Biochemist: The target is a transcriptional repressor from a Dadabacteria bacterium, possibly just one domain of it. Its sequence is: MEICRPRRTFADFVEACREAGLSPTPQREVIYSVLAASEDHPTADEVHQRVREVDRRISLATVYRNLRLFADAGLIEEVATGGNFARYDANQATHYHLVCKRCGSVADVAADVLPDVGNVRRVVEGFEVQDLKVNLLGLCAACRAASEA
The starting antibody Fv is: VH: EVQLQESGPSLVKPSQTLSLTCSVTGDSNSKHKRSWIRKFPGNKLEYMGYIKYRRRLSYHPSLKSRISITRDTSKNQYYLQLNSVTTEDTATYYCASTTQPVWGAGTTVTVSS VL: DIVLTQSPATLSVTPGDSVSLSCRASQSVMLGVHWYQQKSHESPRLLIKYAKVPVSGIPSRFSGSGSGTDFTLSINSVETEDFGMYFCQQVLNGPKTFGGGTKLEIK

Backbone model:
């Protein structure tokens, strides 16, 4: 079964930044736009390479710092990979990731693959559940093929 | 260099299933998103959906109930299946990889009795 | 779904004219608009990424601008090879919808 990726629900980057206590600067708009348009789960360096196509003045340090700020503010997700570099995802809707333990690649997976996990109660023992994030750890096809050689 | 090529029937009868194949040469890297896009006779483009890895994602609401996009990585091919076609599905169908980017040449499908 | 509205639908010009093509989004897509050219009997060709970044190999007479909901593709001094269809596509969220297109034709 396939499902469409949920659309982001906030309509205005400026408003989201204000709610998070971040100034909606042009540099931040570029960084966020590049990440949000990305169809893979890029590392900070990969985001930087794409950001430089839009504005060559933006440094890797600036990109990394802003990705950290966005993640801390809940505007994006940092996806743990077990590798040397974190990966980033601007899709805030509940969804699942396939994470390759060997190469760190990240892919999206349909939420209905794990329906029992996706049906977590809104309140668990007095704790209000606001979000669910699931990483499925394993080996991608390329790494499986390499291990069979 | 990466090339994509569509193949399939040029004529399909109403209510039948349209099945198209996209063959990829020059790049076997499966991490690229593989999309289907169609162009109607009035020059309108419609993004039909995409597949990434072994998962399928269909975005266009009007197609959601009758579209399926699948992949065979061993053949370096991906497929479009569109069920219950009508004459309104007459279009030129393209396969594309938006992250490279690269587009196939397109294949025209007519839905007619 | 995000709707993209392109205007005008048709633009008749003489080679050498400079033109601007409009694309408006139903909600903010920030810089998430790409521009395509499609000539008769050809596949679409990506011209501009992220509203304003030309793809390598695209003639310098093509430029893009805009952010949020209003976007413009500009062609400075149209050449005969430029006639054809131009489409914007939003790539930020949800279905990657296309605008209705603008036909650039010889006067």
């Amino acid at each position: 079964m396939e499902i469409c990726r949920p659309r982001r629900t906030f309509a205005d980057f400026v408003e989201a930044c204000r709610e998070a206590g971040l100034s909606p600067t042009p540099q931040r708009e570029v960084i966020y736009s590049v990440l949000a348009a990305s169809e893979d789960h890029p590392t900070a360096d990969e985001v930087h390479q794409r950001v430089r196509e839009v504005d060559r003045r933006i440094s890797l340090a600036t990109v990394y710092r802003n990705l950290r700020l966005f993640a801390d503010a809940g505007l994006i997700e940092e996806v743990a990979t077990g590798g040397n570099f974190a990966r980033y995802d601007a899709n805030q809707a509940t969804h699942y990731h396939l994470v390759c333990k060997r190469c760190g690649s990240v892919a999206d997976v349909a939420a209905d693959v794990l329906p029992d996990v996706g049906n977590v109660r809104r309140v668990v023992e007095g704790f209000e559940v606001q979000d669910l994030k699931v990483n499925l750890l394993g080996l991608c096809a390329a790494c499986r093929a390499a291990s069979e050689a | 260099e990466v090339q994509l090529q569509e193949s399939g029937p040029s004529l399909v009868k109403p209510s039948q299933t349209l099945s198209l194949t996209c063959s990829v040469t020059g790049d076997s890297n499966s991490k690229h998103k593989r999309s289907w896009i169609r162009k109607f006779p009035g020059n309108k483009l419609e993004y039909m959906g995409y597949i990434k890895y072994r998962r399928r994602l269909s975005y266009h609401p009007s197609l959601k109930s009758r579209i399926s996009i699948t992949r065979d990585t061993s053949k370096n091919q991906y497929y479009l299946q569109l069920n219950s076609v009508t004459t309104e599905d007459t279009a030129t169908y393209y396969c594309a990889s938006t992250t490279q980017p690269v587009w196939g040449a397109g294949t025209t499908v007519t839905v007619s009795s | 779904d995000i709707v993209l509205t392109q205007s005008p639908a048709t633009l008749s010009v003489t080679p050498g004219d400079s033109v601007s093509l409009s694309c408006r989004a139903s909600q903010s897509v920030m810089l998430g608009v790409h521009w395509y050219q499609q000539k008769s009997h050809e596949s679409p060709r990506l011209l501009i990424k992220y509203a304003k970044v030309p793809v390598s190999g695209i003639p310098s007479r093509f430029s893009g601008s805009g952010s949020g909901t209003d976007f413009t593709l500009s062609i400075n001094s149209v050449e005969t090879e430029d006639f054809g269809m131009y489409f914007c596509q939003q790539v930020l969220n949800g279905p990657k919808t296309f605008g209705g297109g603008t036909k650039l034709e010889i006067k």
Where is the site?

Structural biologist: It spans helices, adjoining loops and a stretch of strand. All structures and binding effects here are computed, not measured. Numbering is sequential along each chain, and residues not marked heavy or light belong to the target.

Biochemist: Light K49D+Y50H: good idea or bad? Framework light K49 forms a salt bridge with E53, and light Y50 in CDR-L2 rests on V34, A37 and V54.

Structural biologist: Bad; predicted binding drops, and no reliable pose emerges. Aspartate may repel E53, and histidine may cover the nonpolar patch poorly. The starting design remains the current lead.

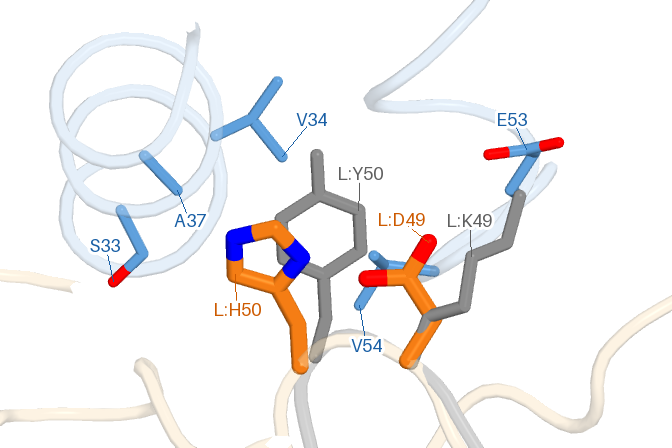
Light K49D+Y50H, overlaid on the earlier pose near V34, A37, E53 and V54, with old side chains gray, new ones orange and target residues blue. These views use one predicted model apiece and draw its polar contacts as dashes; a bond that most other predictions lack is treated as absent in the text.

Biochemist: How does heavy R56K+light N93M change predicted affinity? Heavy R56 in CDR-H2 has no lasting contact, and light N93 in CDR-L3 grazes R8.

Structural biologist: It holds steady, so neither is kept. The pose shifts, but the lysine finds no partner and the methionine only brushes P6. Both seem peripheral.

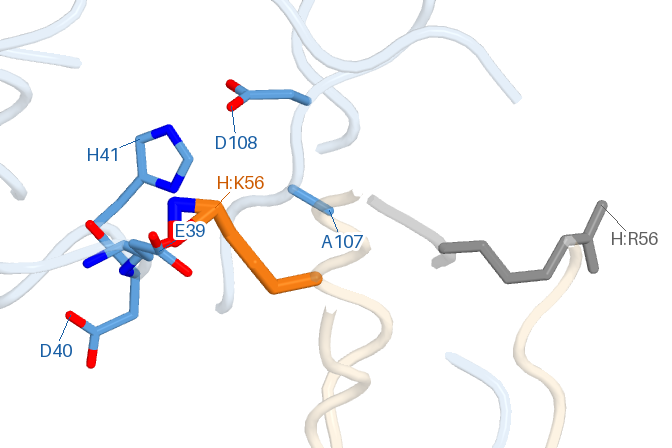
Heavy R56K near E39, D40, H41 and D108, with the old binder overlaid on the new pose.

Biochemist: Would light N93L+G94E bind better or worse? Light G94, beside that lightly touching asparagine, has no regular partner.

Structural biologist: About the same in the model, so the lead stays. Leucine meets T9 and heavy R56 reaches D108, while glutamate engages nothing. These edge contacts apparently add little.

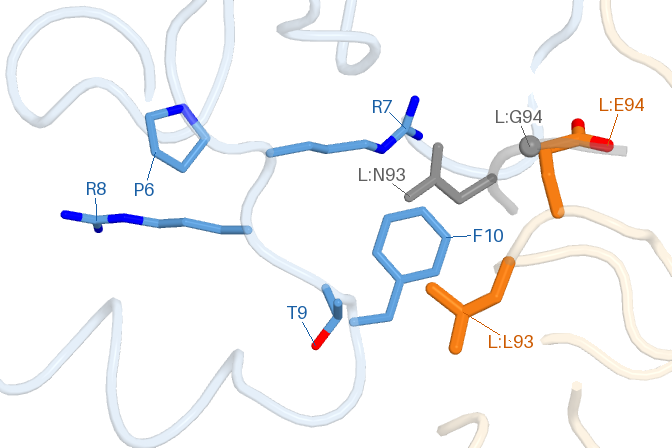
Light N93L+G94E beside the target stretch from P6 to F10.

Biochemist: Does heavy K33F+light S28T help it stick? Heavy K33 in CDR-H1 salt-bridges E39, and light S28 in CDR-L1 skims A11.

Structural biologist: No, predicted binding worsens, with no trustworthy pose, and we drop the pair. Phenylalanine cannot hydrogen-bond to E39, a plausible cost, though the threonine could contribute.

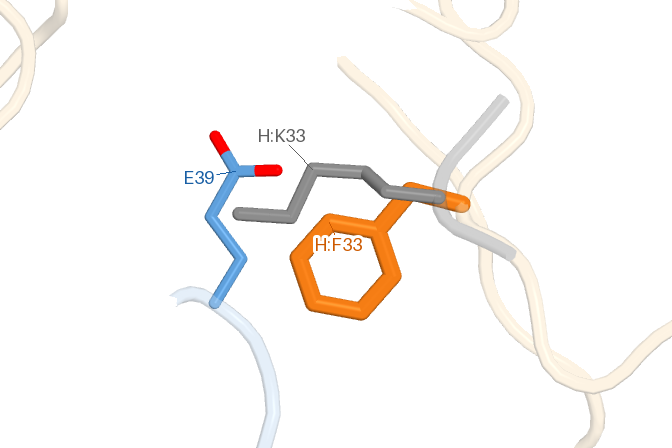
Heavy K33F near E39, overlaid on the earlier pose.

Biochemist: Is heavy T99M+light K96R a good idea? Heavy T99 in CDR-H3 lies against E39, which light K96 in CDR-L3 only grazes.

Structural biologist: Yes, predicted affinity rises, making this the current lead. In a shifted pose, arginine salt-bridges E39 and hydrogen-bonds to the A36 backbone. Methionine merely brushes D40, and heavy R55 gains V113. Arginine's branched tip can serve several acceptors, which may help, but this step cannot separate the substitutions.

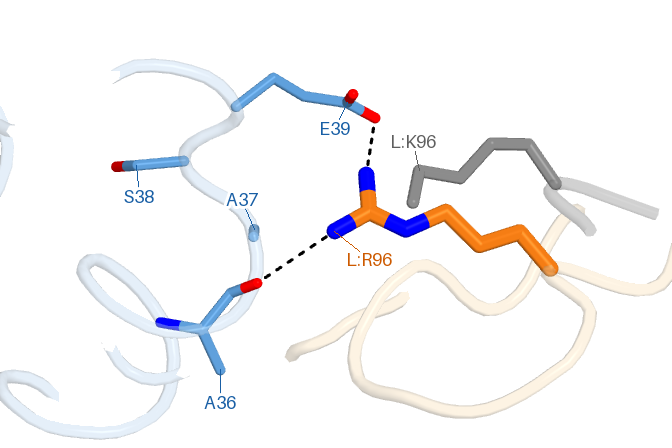
Light K96R beside A36, A37, S38 and E39.

Biochemist: Describe the effect of light M30L+L31I in CDR-L1. Light M30 contacts F10, F13, E29 and Y32; light L31 touches V30 and hydrogen-bonds to S33 through backbone.

Structural biologist: Predicted affinity rises, and both carry forward. Leucine keeps all but F10. Isoleucine loses the hydrogen bond but nestles against V30, S33 and V54, while heavy R55 leaves V113. Branched nonpolar side chains may fit this helical surface more snugly.

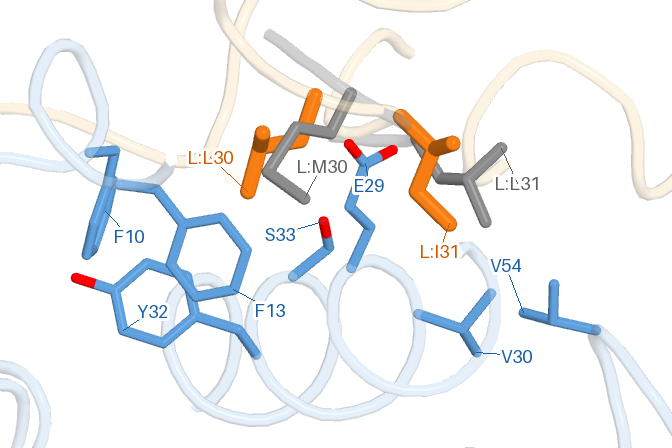
Light M30L+L31I among F10, F13, E29, V30, Y32, S33 and V54.

Biochemist: Should I order light L92F? That CDR-L3 leucine now touches F10, S33 and A36.

Structural biologist: Modelled binding improves, so it becomes the current lead. The pose moves and phenylalanine settles against Y32. This lone substitution suggests that pairing aromatic rings is worth more than the leucine's scattered contacts.

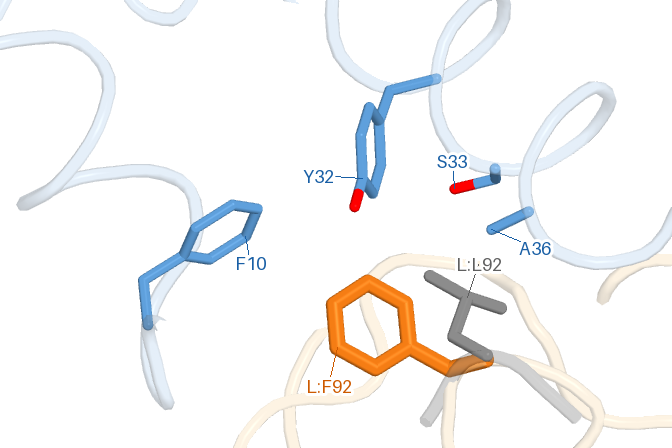
Light L92F near F10, Y32, S33 and A36.

Biochemist: Does light V91A strengthen binding? The valine, also in CDR-L3, sits against A37.

Structural biologist: No, predicted binding weakens, so valine stays. Alanine hardly reaches A36 and A37, the pose shifts, and light R96 loses its bond to the A36 backbone. Valine's bulk probably helps seat the loop.

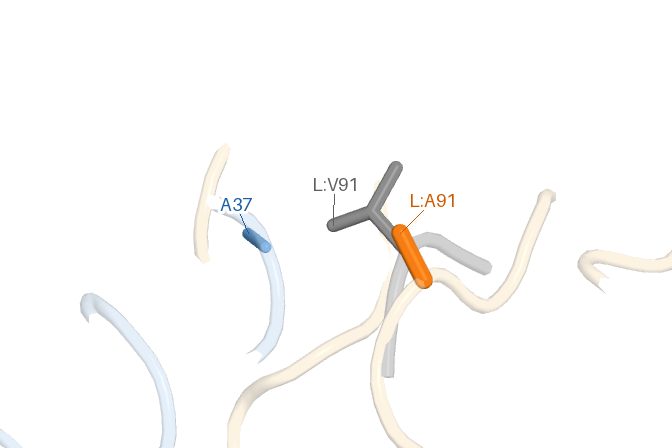
Light V91A beside A37.

Biochemist: Heavy R55G+light V91W: good or bad? Heavy R55 in CDR-H2 grazes V109, and light V91 still rests on A37.

Structural biologist: Very bad; predicted binding falls sharply, no dependable pose appears, and the lead is unchanged. Tryptophan may overcrowd a space that alanine underfills, although glycine could also unsettle CDR-H2.

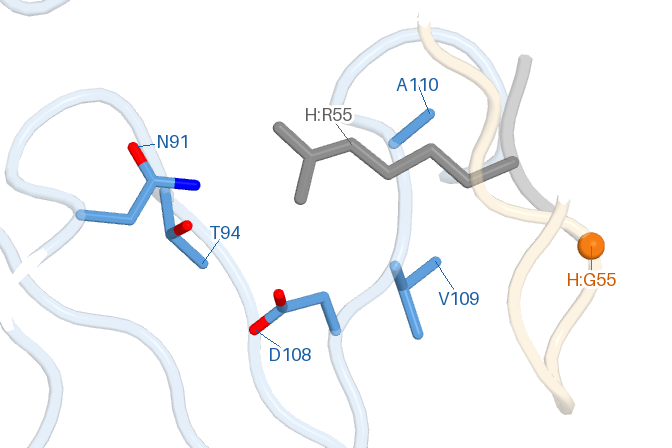
Heavy R55G near D108, V109 and A110, overlaid on the earlier pose.

Biochemist: What does heavy K33N+R54G do to predicted affinity? Heavy K33 has its E39 salt bridge, and heavy R54 in CDR-H2 has no stable contact.

Structural biologist: It rises, giving a new lead. Asparagine hydrogen-bonds to E39, so this position evidently needs no charge. Glycine touches nothing, but heavy L57 gains D108, light I31 regains V54, and light F92 reaches F13. Removing two long side chains may let the interface settle; neither earns separate credit.

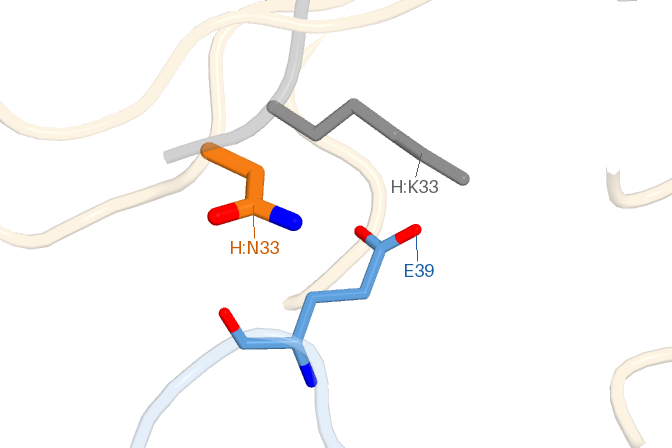
Heavy K33N beside E39.

Biochemist: Is heavy K52S+light R96K a better or worse order? Heavy K52 in CDR-H2 skims E39, D40 and H41. Light R96 bonds to the A36 and A37 backbone and salt-bridges E39.

Structural biologist: Neither; predicted binding is about the same, and we keep the lead. Serine just brushes E39, and lysine only grazes arginine's partners. Heavy R56 gains D108, but heavy Y53, heavy L57 and light I31 each lose a contact. The contacts don't explain the tie, which cautions against calling light R96 essential.

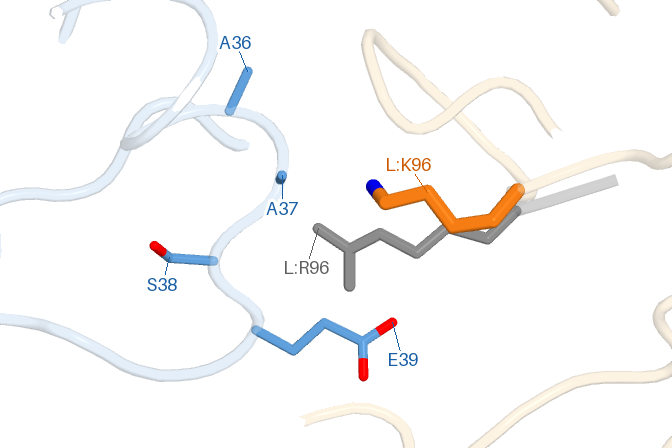
Light R96K beside A36, A37, S38 and E39.

Biochemist: Does light Y50W+V53N make it stick better? Light Y50 covers V34, A37 and V54, and its CDR-L2 neighbor light V53 touches E53 and V54.

Structural biologist: No, modelled binding worsens, so both are dropped. Tryptophan adds S33 and a hydrogen bond to E53, but asparagine scarcely touches valine's partners. The pose shifts, bringing heavy K52 to D108 and light F92 to A36, while breaking hydrogen bonds from heavy Y47 to E39 and light Q27 to A11. Local gains may be outweighed by the displacement.

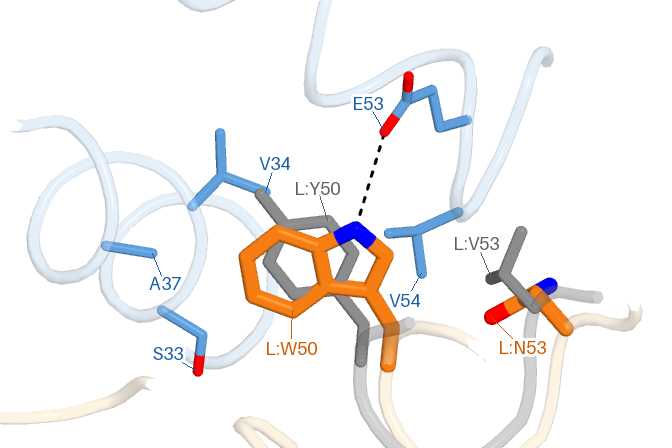
Light Y50W+V53N near S33, V34, A37, E53 and V54.

Biochemist: Good idea or bad, heavy L57T+M99Q? Heavy L57 in CDR-H2 leans on D108, and heavy M99 now lies against E39.

Structural biologist: Bad; predicted binding drops, and the lead stands. Threonine loses D108, which heavy K52 picks up, and glutamine hydrogen-bonds to D40. Heavy Y47 loses its E39 bond, and light V91 its backbone bond to A37. Disturbing that loop's contacts is a plausible cause.

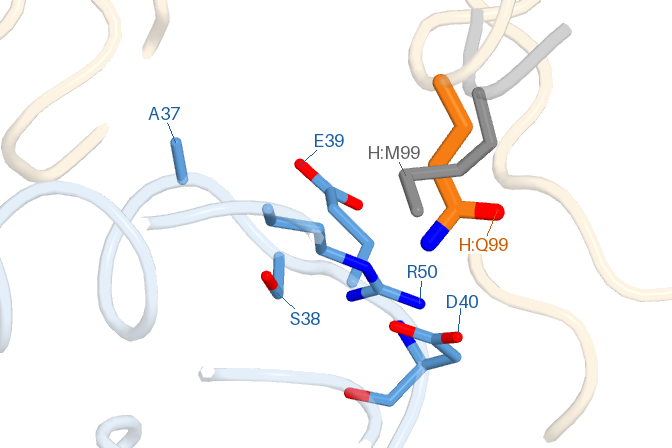
Heavy M99Q near A37, S38, E39, D40 and R50.

Biochemist: Describe the predicted change for heavy L57Q alone, replacing that leucine against D108.

Structural biologist: Affinity is expected to hold steady, so leucine stays. Glutamine has no regular contact, but heavy K52 and heavy R56 engage D108, perhaps offsetting losses at A107, E39 and A37. The leucine contact looks dispensable, casting more suspicion on heavy M99Q in the previous step.

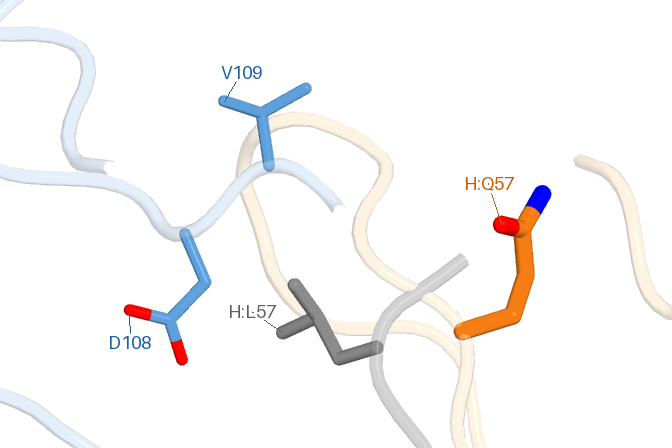
Heavy L57Q near D108 and V109.

Biochemist: Would heavy L57M+light V53L bind better or worse? The old residues touch D108, and E53 and V54, respectively.

Structural biologist: Worse, by prediction, so neither is kept. Methionine leaves D108, and leucine keeps valine's partners. Heavy K52 gains E39, but light I31 loses V54 and light Q27 its A11 bond. The larger leucine may nudge the light chain away, though it isn't tested alone.

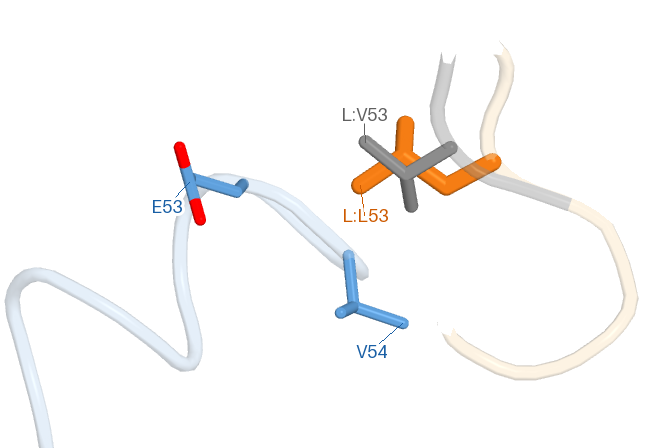
Light V53L beside E53 and V54.

Biochemist: Which design comes out best?

Structural biologist: The one with heavy K33N+R54G+T99M and light M30L+L31I+L92F+K96R. It is predicted to bind far better than the start, with a confidently modelled interface. Its sequence is: VH: EVQLQESGPSLVKPSQTLSLTCSVTGDSNSKHNRSWIRKFPGNKLEYMGYIKYGRRLSYHPSLKSRISITRDTSKNQYYLQLNSVTTEDTATYYCASTMQPVWGAGTTVTVSS VL: DIVLTQSPATLSVTPGDSVSLSCRASQSVLIGVHWYQQKSHESPRLLIKYAKVPVSGIPSRFSGSGSGTDFTLSINSVETEDFGMYFCQQVFNGPRTFGGGTKLEIK

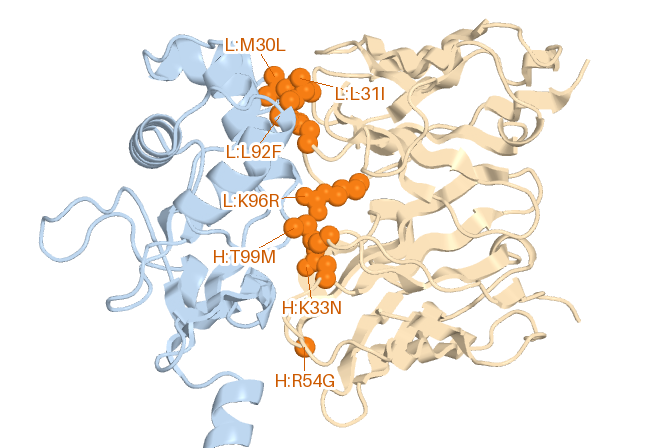
The final complex, with the target pale blue, the binder pale orange and substituted side chains as orange spheres.

Biochemist: What does this target want from a binder?

Structural biologist: The predictions favor nonpolar cover on the helices: branched side chains at light 30 and 31, phenylalanine at light 92 against F13 and Y32, and valine at light 91 against A37. They favor keeping light Y50 and light V53 by V54, with light K49 opposite E53.

Around E39 they favor hydrogen-bond donors, here heavy N33, heavy Y47, heavy T98 and light R96, with heavy M99 alongside. Heavy 56 and 57 and light 93 and 94 look more forgiving.

They argue against shrinking light 91. More tentatively, since these changes come in pairs, avoid a large ring there or at heavy 33, an acid facing E53, and a larger or polar residue at light 53.